The target is the HTH-type transcriptional regulator CymR from Planctomycetia: MTVSAKTEYACIAMIQLAARYESGQPARLREIVEAQGIPQPFLVQIMAQLKAAGLVLTSRGAAGGYRLAYAPDRISLADIFQVIEGSGDQTESNLQKPTPATEALCGVWGQICQARTKILEEVTLANLAARVAEQPDEMFYI

The starting binder is an antibody Fv: VH: QITLKESGPTLVKPTQTLTLTCTFSGFSKSPPVVEESWIRQPPGKALEWLASISKRDVKSYNPSLKSRLTVTKDTSKNQVVLTMTNMDPVDTATYYCAREERLSFKYWGQGTLVTVSS VL: DIQMTQSPSSLSTSVGDRVTITCRASQDIWDLLAWYQQKPGKAPKLLIYFVTTLQSGVASRFSGSGSGTDFTFTISSLQPEDVATYFCQQNFMGIVTFGQGTKLEIK

Folding the sequences together gives this model.
Amino acid sequence: MTVSAKTEYACIAMIQLAARYESGQPARLREIVEAQGIPQPFLVQIMAQLKAAGLVLTSRGAAGGYRLAYAPDRISLADIFQVIEGSGDQTESNLQKPTPATEALCGVWGQICQARTKILEEVTLANLAARVAEQPDEMFYI
Amino acid sequence: QITLKESGPTLVKPTQTLTLTCTFSGFSKSPPVVEESWIRQPPGKALEWLASISKRDVKSYNPSLKSRLTVTKDTSKNQVVLTMTNMDPVDTATYYCAREERLSFKYWGQGTLVTVSS
Amino acid sequence: DIQMTQSPSSLSTSVGDRVTITCRASQDIWDLLAWYQQKPGKAPKLLIYFVTTLQSGVASRFSGSGSGTDFTFTISSLQPEDVATYFCQQNFMGIVTFGQGTKLEIK
Repeated sequence: MTVSAKTEYACIAMIQLAARYESGQPARLREIVEAQGIPQPFLVQIMAQLKAAGLVLTSRGAAGGYRLAYAPDRISLADIFQVIEGSGDQTESNLQKPTPATEALCGVWGQICQARTKILEEVTLANLAARVAEQPDEMFYI
Repeated sequence: QITLKESGPTLVKPTQTLTLTCTFSGFSKSPPVVEESWIRQPPGKALEWLASISKRDVKSYNPSLKSRLTVTKDTSKNQVVLTMTNMDPVDTATYYCAREERLSFKYWGQGTLVTVSS
Repeated sequence: DIQMTQSPSSLSTSVGDRVTITCRASQDIWDLLAWYQQKPGKAPKLLIYFVTTLQSGVASRFSGSGSGTDFTFTISSLQPEDVATYFCQQNFMGIVTFGQGTKLEIK
């Protein structure tokens, strides 16, 4: 399984919001675009989805922008994946008629999917924001 | 459909510790972040949020009551437990468990009246 | 701590009338406001979250508006089954507070 560009962009944007959560200061859309290089049409769509799911808040006006709805230790990568990709990660066979071979292989694919899900559930935005803060900001953001 | 049910004592003496259990049953599609919460309502008065606990065991407490409250969960039993110490007659209220989705309380138990008196 | 002040505390009006209830937050809560209906002896029922979003299964005569600190709940045409107490609720930065409630009656 590969991570879609949209999902990657969503995660990166959310890490940036997590890094500033304690200040209470919202991030403007353009600020995220410029800092992370995310194409603006994708970011607009992503933020709309994240807001609808209750992960992101918005405010209006010149001082407006985006911020996390919850503290970073409450939001996992799995939560973001669920919003952007949905919960229907399927490990289905391409064959129309199942056989003992396809059932055995789908069992393995199911185990891989469960392991992926466990990792995504255990990694929080707080964990990732802490890793980002361990690096020099100028080197990371150029 | 998720159903919530509160259980525990209905009568508690002053100074005793109240322990309430919320049991969840059923399934529903949910948003990525959900929390289980305790909310009380004294007779004829406003709702008062007490505590919340996330699926990641992150806890929040009403600041005015924090020293008296403990919330825990047992995911193997689908239960969330509230403990409130040093009960007083002013704590007489209906205690609800509720499930928070999208920063709002979508599902509520029926509530349990807890009376604190000698 | 964010205080929520509802107005009026009680309201008596006629079937078919437009009902308006206001809720004011002591600070900017963005759009983190919900409205609940509570009938005697029952648990609260969520009607509206994020200021304007109707919960599934809630009648379209209910609506919400506002932003920041000032919020309004409206029943476009009061029905007999709408007799209840109505509460607002905020959830900004993880600390929840409720308004004191508005008791709605029919004349």

The site centers on a mostly hydrophobic patch of target residues Leu55, Leu57 and Tyr70, with the charged Asp73, Arg74 and Asp79 alongside. VH meets both groups, while VL covers target Leu57 and the strands around it.

Every structure and every shift in binding here comes from computation, not experiment. Numbering is sequential along each chain, and residues without a VH or VL label belong to the target. Each mutant is built on and compared with the baseline, the best design so far.

## Glutamine at VH 60

Is predicted binding lower or higher after VH Ser60→Gln? Lower. The serine, in CDR-H2, hydrogen-bonds to target Arg74, and the mutant has no reliable modelled pose. Glutamine can also make hydrogen bonds, but it may be too long for this spot.

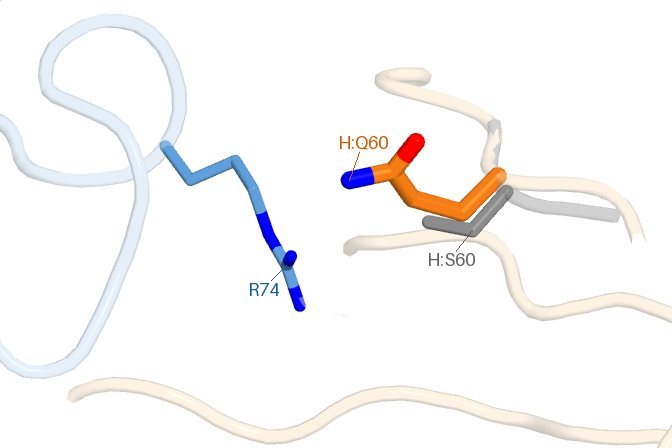
VH Ser60→Gln beside target Arg74, with the old side chain in gray, the new one in orange and the target in blue. Throughout, dashed lines are the polar contacts of just the one model drawn; the text goes by what most predictions agree on, which may be fewer bonds.

## Aspartate at VH 60

Does VH Ser60→Asp impair binding? No, predicted binding is left intact. The hydrogen bond to target Arg74 becomes a salt bridge, whose benefit may be offset by the cost of pulling a charge out of water. The baseline keeps serine.

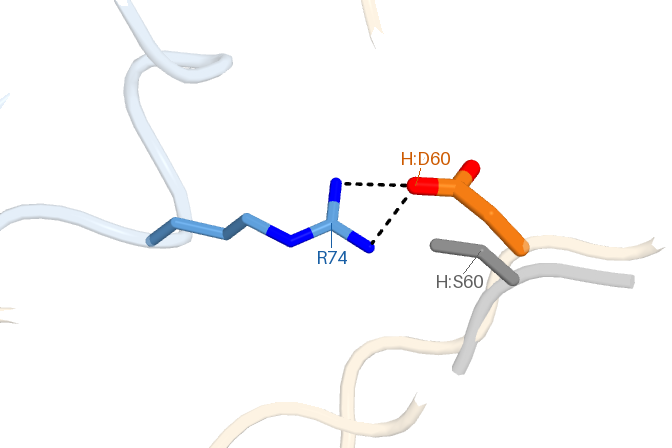
VH Ser60→Asp beside target Arg74.

## Aspartate at VH 35

Would you keep VH Glu35→Asp or drop it? Drop it, since predicted binding suffers. This CDR-H1 glutamate lies against target Arg74 and forms a salt bridge with it, whereas the mutant cannot be placed with confidence. Aspartate keeps the charge but is a carbon shorter, which suggests that reach matters.

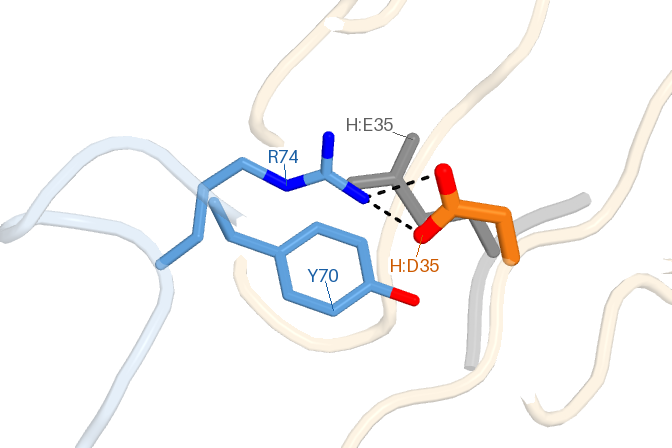
VH Glu35→Asp with target Tyr70 and Arg74.

## Proline at VH 33

If we swap in VH Val33→Pro, does the binder hold on any differently? Yes, it is predicted to lose some hold. The valine nestles against target Leu55 and Tyr70, and no dependable pose emerges without it. Proline restricts the backbone and may bend CDR-H1 away from that hydrophobic patch.

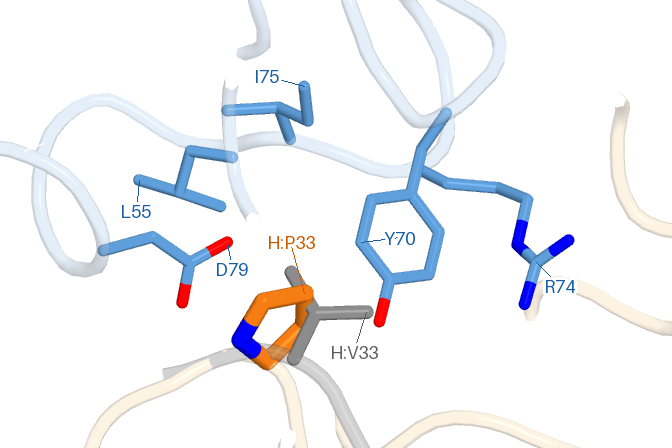
VH Val33→Pro with target Leu55, Tyr70, Arg74, Ile75 and Asp79.

## Tyrosine at VL 30

Does computed binding rise or fall with VL Trp30→Tyr? It falls. This CDR-L1 tryptophan spreads across target Pro26, Leu57, Thr58, Ser59 and Arg67. The mutant's placement is uncertain, but tyrosine's smaller ring probably covers less of that broad surface.

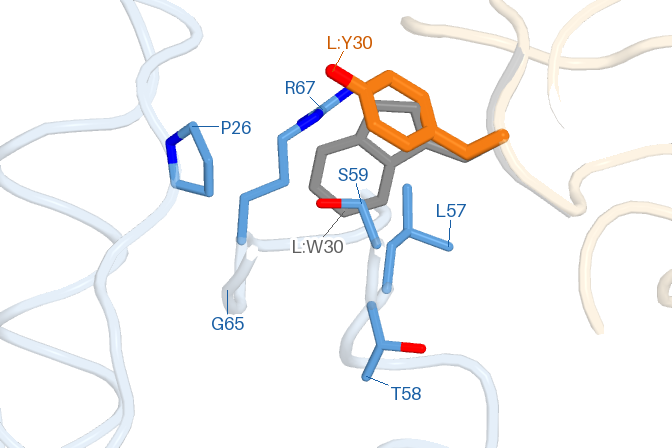
VL Trp30→Tyr laid onto the baseline's pose, with target Pro26, Leu57, Thr58, Ser59 and Arg67.

## Glutamine at VH 100

Does VH Glu100→Gln weaken binding? No, it improves predicted binding, and this mutant becomes the baseline. The substitution removes a charge from CDR-H3 with little change in shape. Both side chains only graze target Tyr70, so the contacts don't explain the gain.

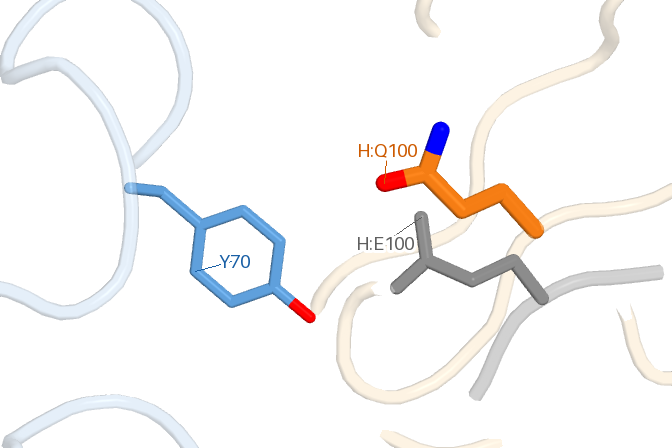
VH Glu100→Gln near target Tyr70.

## Leucine at VH 101

Is VH Glu101→Leu one to keep or to drop? Drop it, because predicted binding suffers badly. The glutamate only brushes target Tyr70 and the mutant has no trustworthy pose, so contacts say little about why. Perhaps the glutamate supports the shape of CDR-H3.

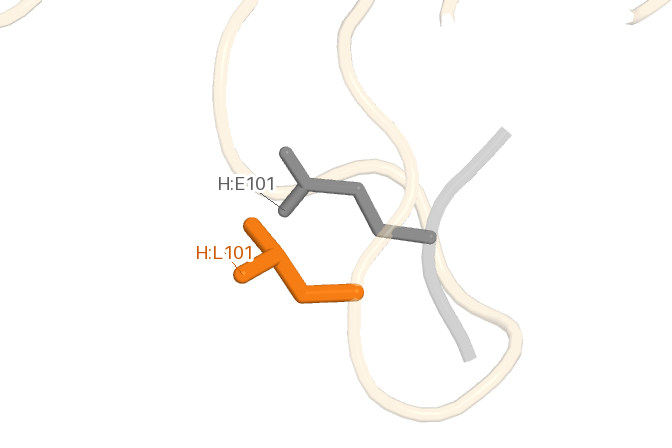
VH Glu101→Leu, with no target residue close enough to draw.

## Asparagine at VL 31

With VL Asp31→Asn swapped in, does the grip change? Not really; it is predicted to be about the same. The aspartate's light touch on target Leu57 gives way to no steady contact. Elsewhere, VH Pro32 picks up target Gln82, and VH Arg56 hydrogen-bonds to the backbone of target Glu122. With no net benefit, aspartate stays.

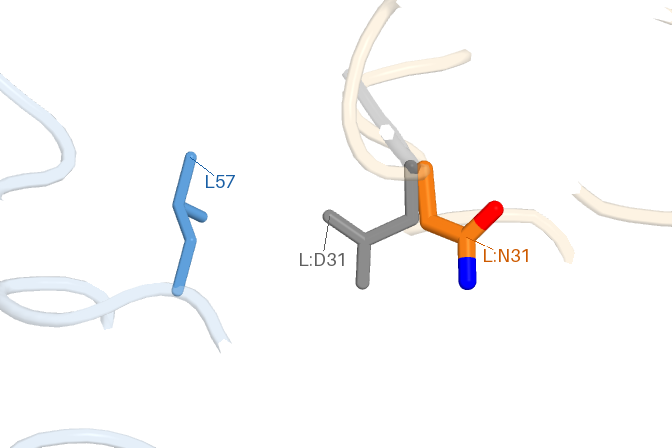
VL Asp31→Asn near target Leu57.

## Phenylalanine at VH 100

Is predicted binding lower or higher after VH Gln100→Phe? Neither; it is essentially the same. The ring skims target Tyr70 just as glutamine does, so the added hydrophobic surface seems to go unused. VH Val58 also loses its contact with target Asp73. Glutamine remains in the baseline.

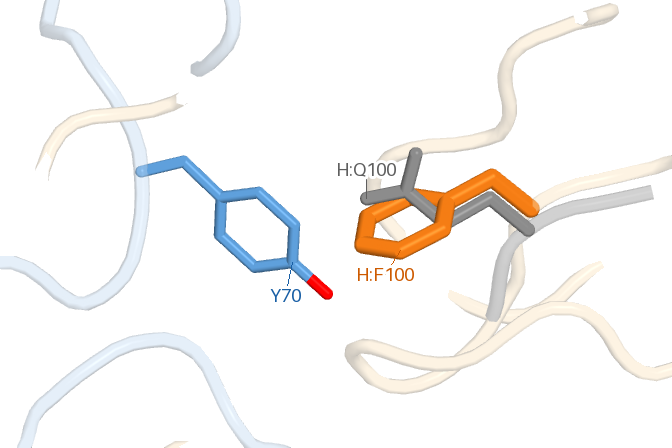
VH Gln100→Phe near target Tyr70.

## Revisiting VH 60

Does VH Ser60→Gln impair binding now that VH Gln100 is in place? Yes, predicted binding is impaired here too. The hydrogen bond to target Arg74 dwindles to a glancing contact, and VH Glu35 stops packing against that arginine. Since serine and aspartate both fit, the longer side chain may be disturbing this cluster.

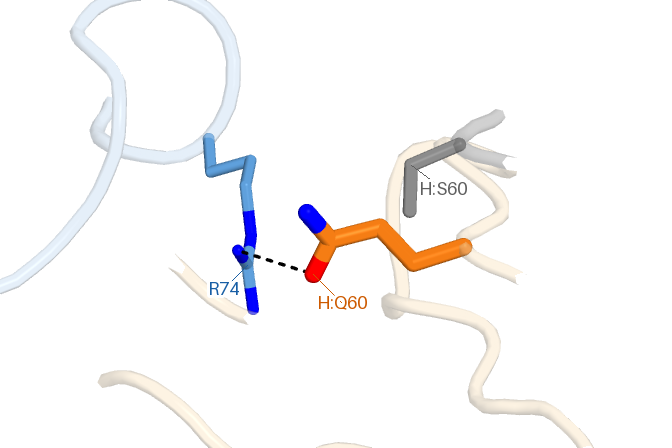
VH Ser60→Gln next to target Arg74.

## Glutamate at VL 30

Would you keep or drop VL Trp30→Glu? Drop it, as computed binding falls sharply. The tryptophan's wide contact around target Leu57 and Arg67 gives way to an unresolved pose. Together with the tyrosine result, this suggests a need for a large, flat ring, which a negative charge cannot replace even near an arginine.

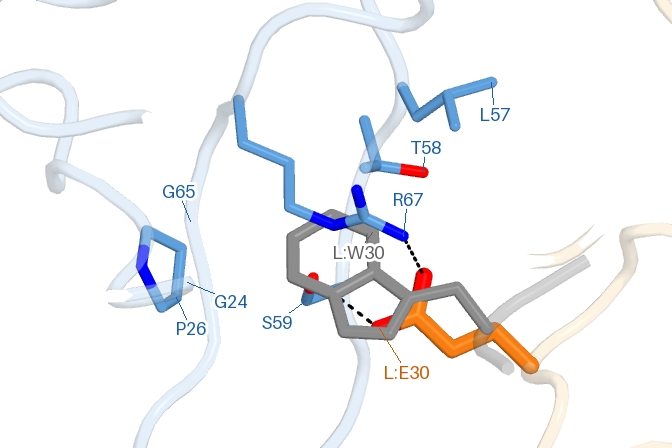
VL Trp30→Glu with target Pro26, Leu57, Thr58, Ser59 and Arg67.

## Arginine at VH 58

If we swap in VH Val58→Arg, does the binder hold on differently? Yes, its predicted hold is far weaker. This CDR-H2 valine sits against target Asp73 and Arg74, and the mutant finds no convincing pose. A long, positive side chain plausibly crowds the site and repels Arg74.

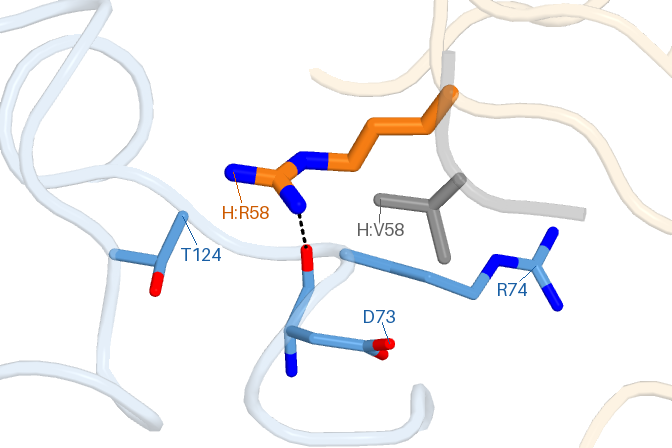
VH Val58→Arg with target Asp73, Arg74 and Thr124.

## Glutamine at VL 32

Is modelled binding lower or higher after VL Leu32→Gln? Much higher, making this the new baseline. Both side chains rest on target Leu57, and the new contacts appear elsewhere. VL Asp31 hydrogen-bonds to target Thr58, VH Arg102 meets target Gly54, and VH Pro32 reaches target Gln82. Leucine's branched bulk may keep the surrounding loops from settling in.

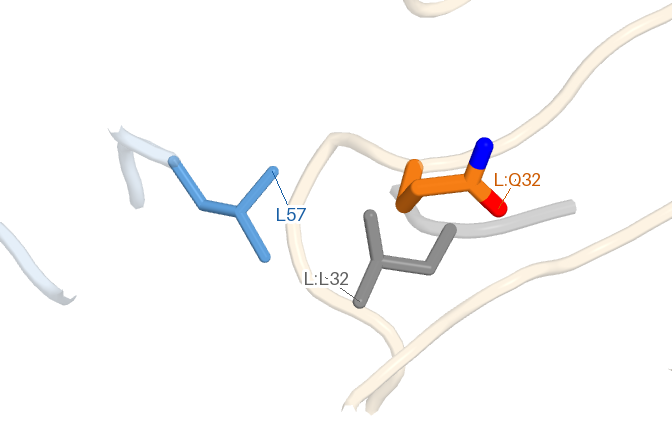
VL Leu32→Gln against target Leu57.

## Tyrosine at VH 56

Does VH Arg56→Tyr hurt binding? No, it is predicted to stay about level. Both residues lean on target Arg74. Tyrosine trades a hydrogen bond to the backbone of target Glu121 for packing and hydrogen bonds with target Ser76 and Asp79, while VH Glu35 loses its packing against Arg74. The gains and losses seem to cancel, and arginine stays.

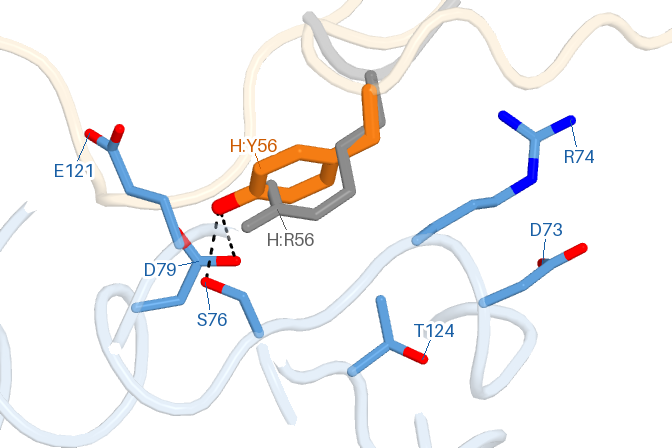
VH Arg56→Tyr with target Arg74, Ser76, Asp79 and Glu121.

## Aspartate at VH 100

Should VH Gln100→Asp be kept or dropped? Either way, as predicted binding hardly shifts, and the baseline retains glutamine. A faint contact with target Tyr70 becomes a hydrogen bond. Because aspartate is tolerated, charge removal alone is a doubtful explanation for glutamine's earlier advantage over glutamate.

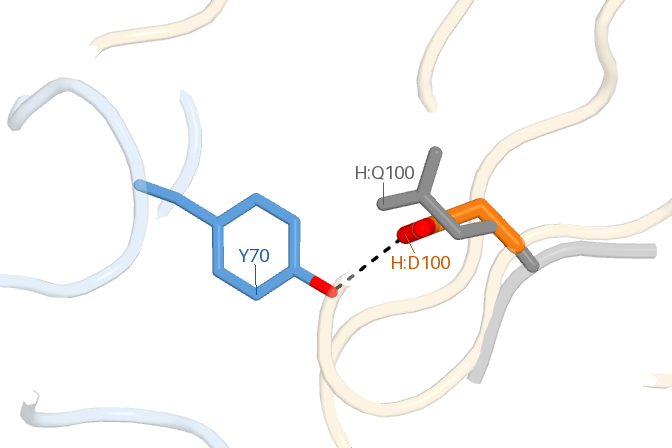
VH Gln100→Asp near target Tyr70.

## Alanine at VL 32

Does swapping in VL Gln32→Ala change the binder's hold? Yes, it is predicted to hold on better, and the substitution is kept. Alanine still contacts target Leu57 with just a methyl group. The progression from leucine to glutamine to alanine suggests that less bulk here lets the neighbors fit more closely.

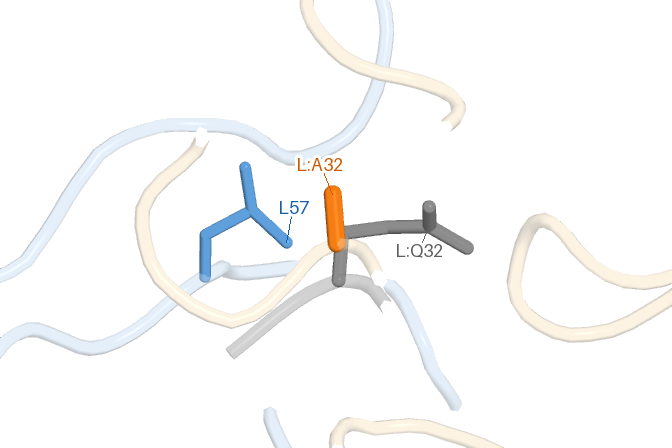
VL Gln32→Ala against target Leu57.

## What the target wants

The best design carries VH Glu100→Gln/VL Leu32→Ala. Its interface is modelled with confidence, and it is predicted to bind far better than the start.

Its sequence is: VH: QITLKESGPTLVKPTQTLTLTCTFSGFSKSPPVVEESWIRQPPGKALEWLASISKRDVKSYNPSLKSRLTVTKDTSKNQVVLTMTNMDPVDTATYYCARQERLSFKYWGQGTLVTVSS VL: DIQMTQSPSSLSTSVGDRVTITCRASQDIWDALAWYQQKPGKAPKLLIYFVTTLQSGVASRFSGSGSGTDFTFTISSLQPEDVATYFCQQNFMGIVTFGQGTKLEIK

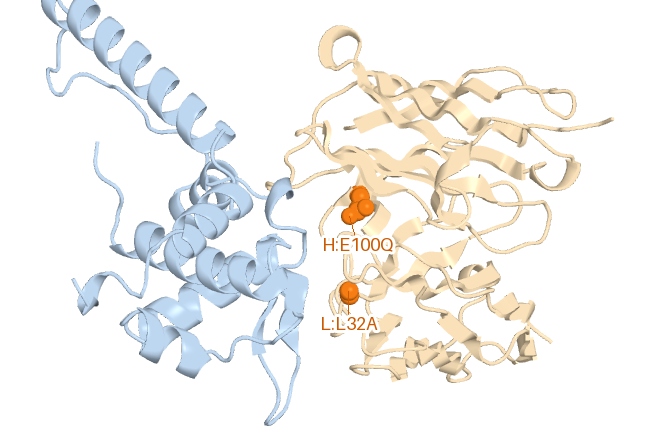
The whole final complex, with the target in pale blue, the binder in pale orange and the side chains changed by VH Glu100→Gln/VL Leu32→Ala as orange spheres.

Around target Leu57, the predictions favor a broad tryptophan at VL 30 paired with a small side chain at VL 32. Hydrophobic VH Pro32, VH Val33 and VH Leu103 cover the adjoining patch around target Leu55 and Tyr70, though only the valine is tested here.

Around target Arg74, they favor a full-length glutamate at VH 35, a compact valine at VH 58 and a short polar residue at VH 60, although that serine's hydrogen bond is absent from the final model. VH 56 accepts arginine or tyrosine, and VH 100 accepts glutamine, phenylalanine or aspartate.

The predictions argue against proline at VH 33, arginine at VH 58, glutamine at VH 60, glutamate at VH 100 and smaller residues at VL 30. They also favor keeping VH Glu101, which shows that a residue can matter greatly while hardly meeting the target.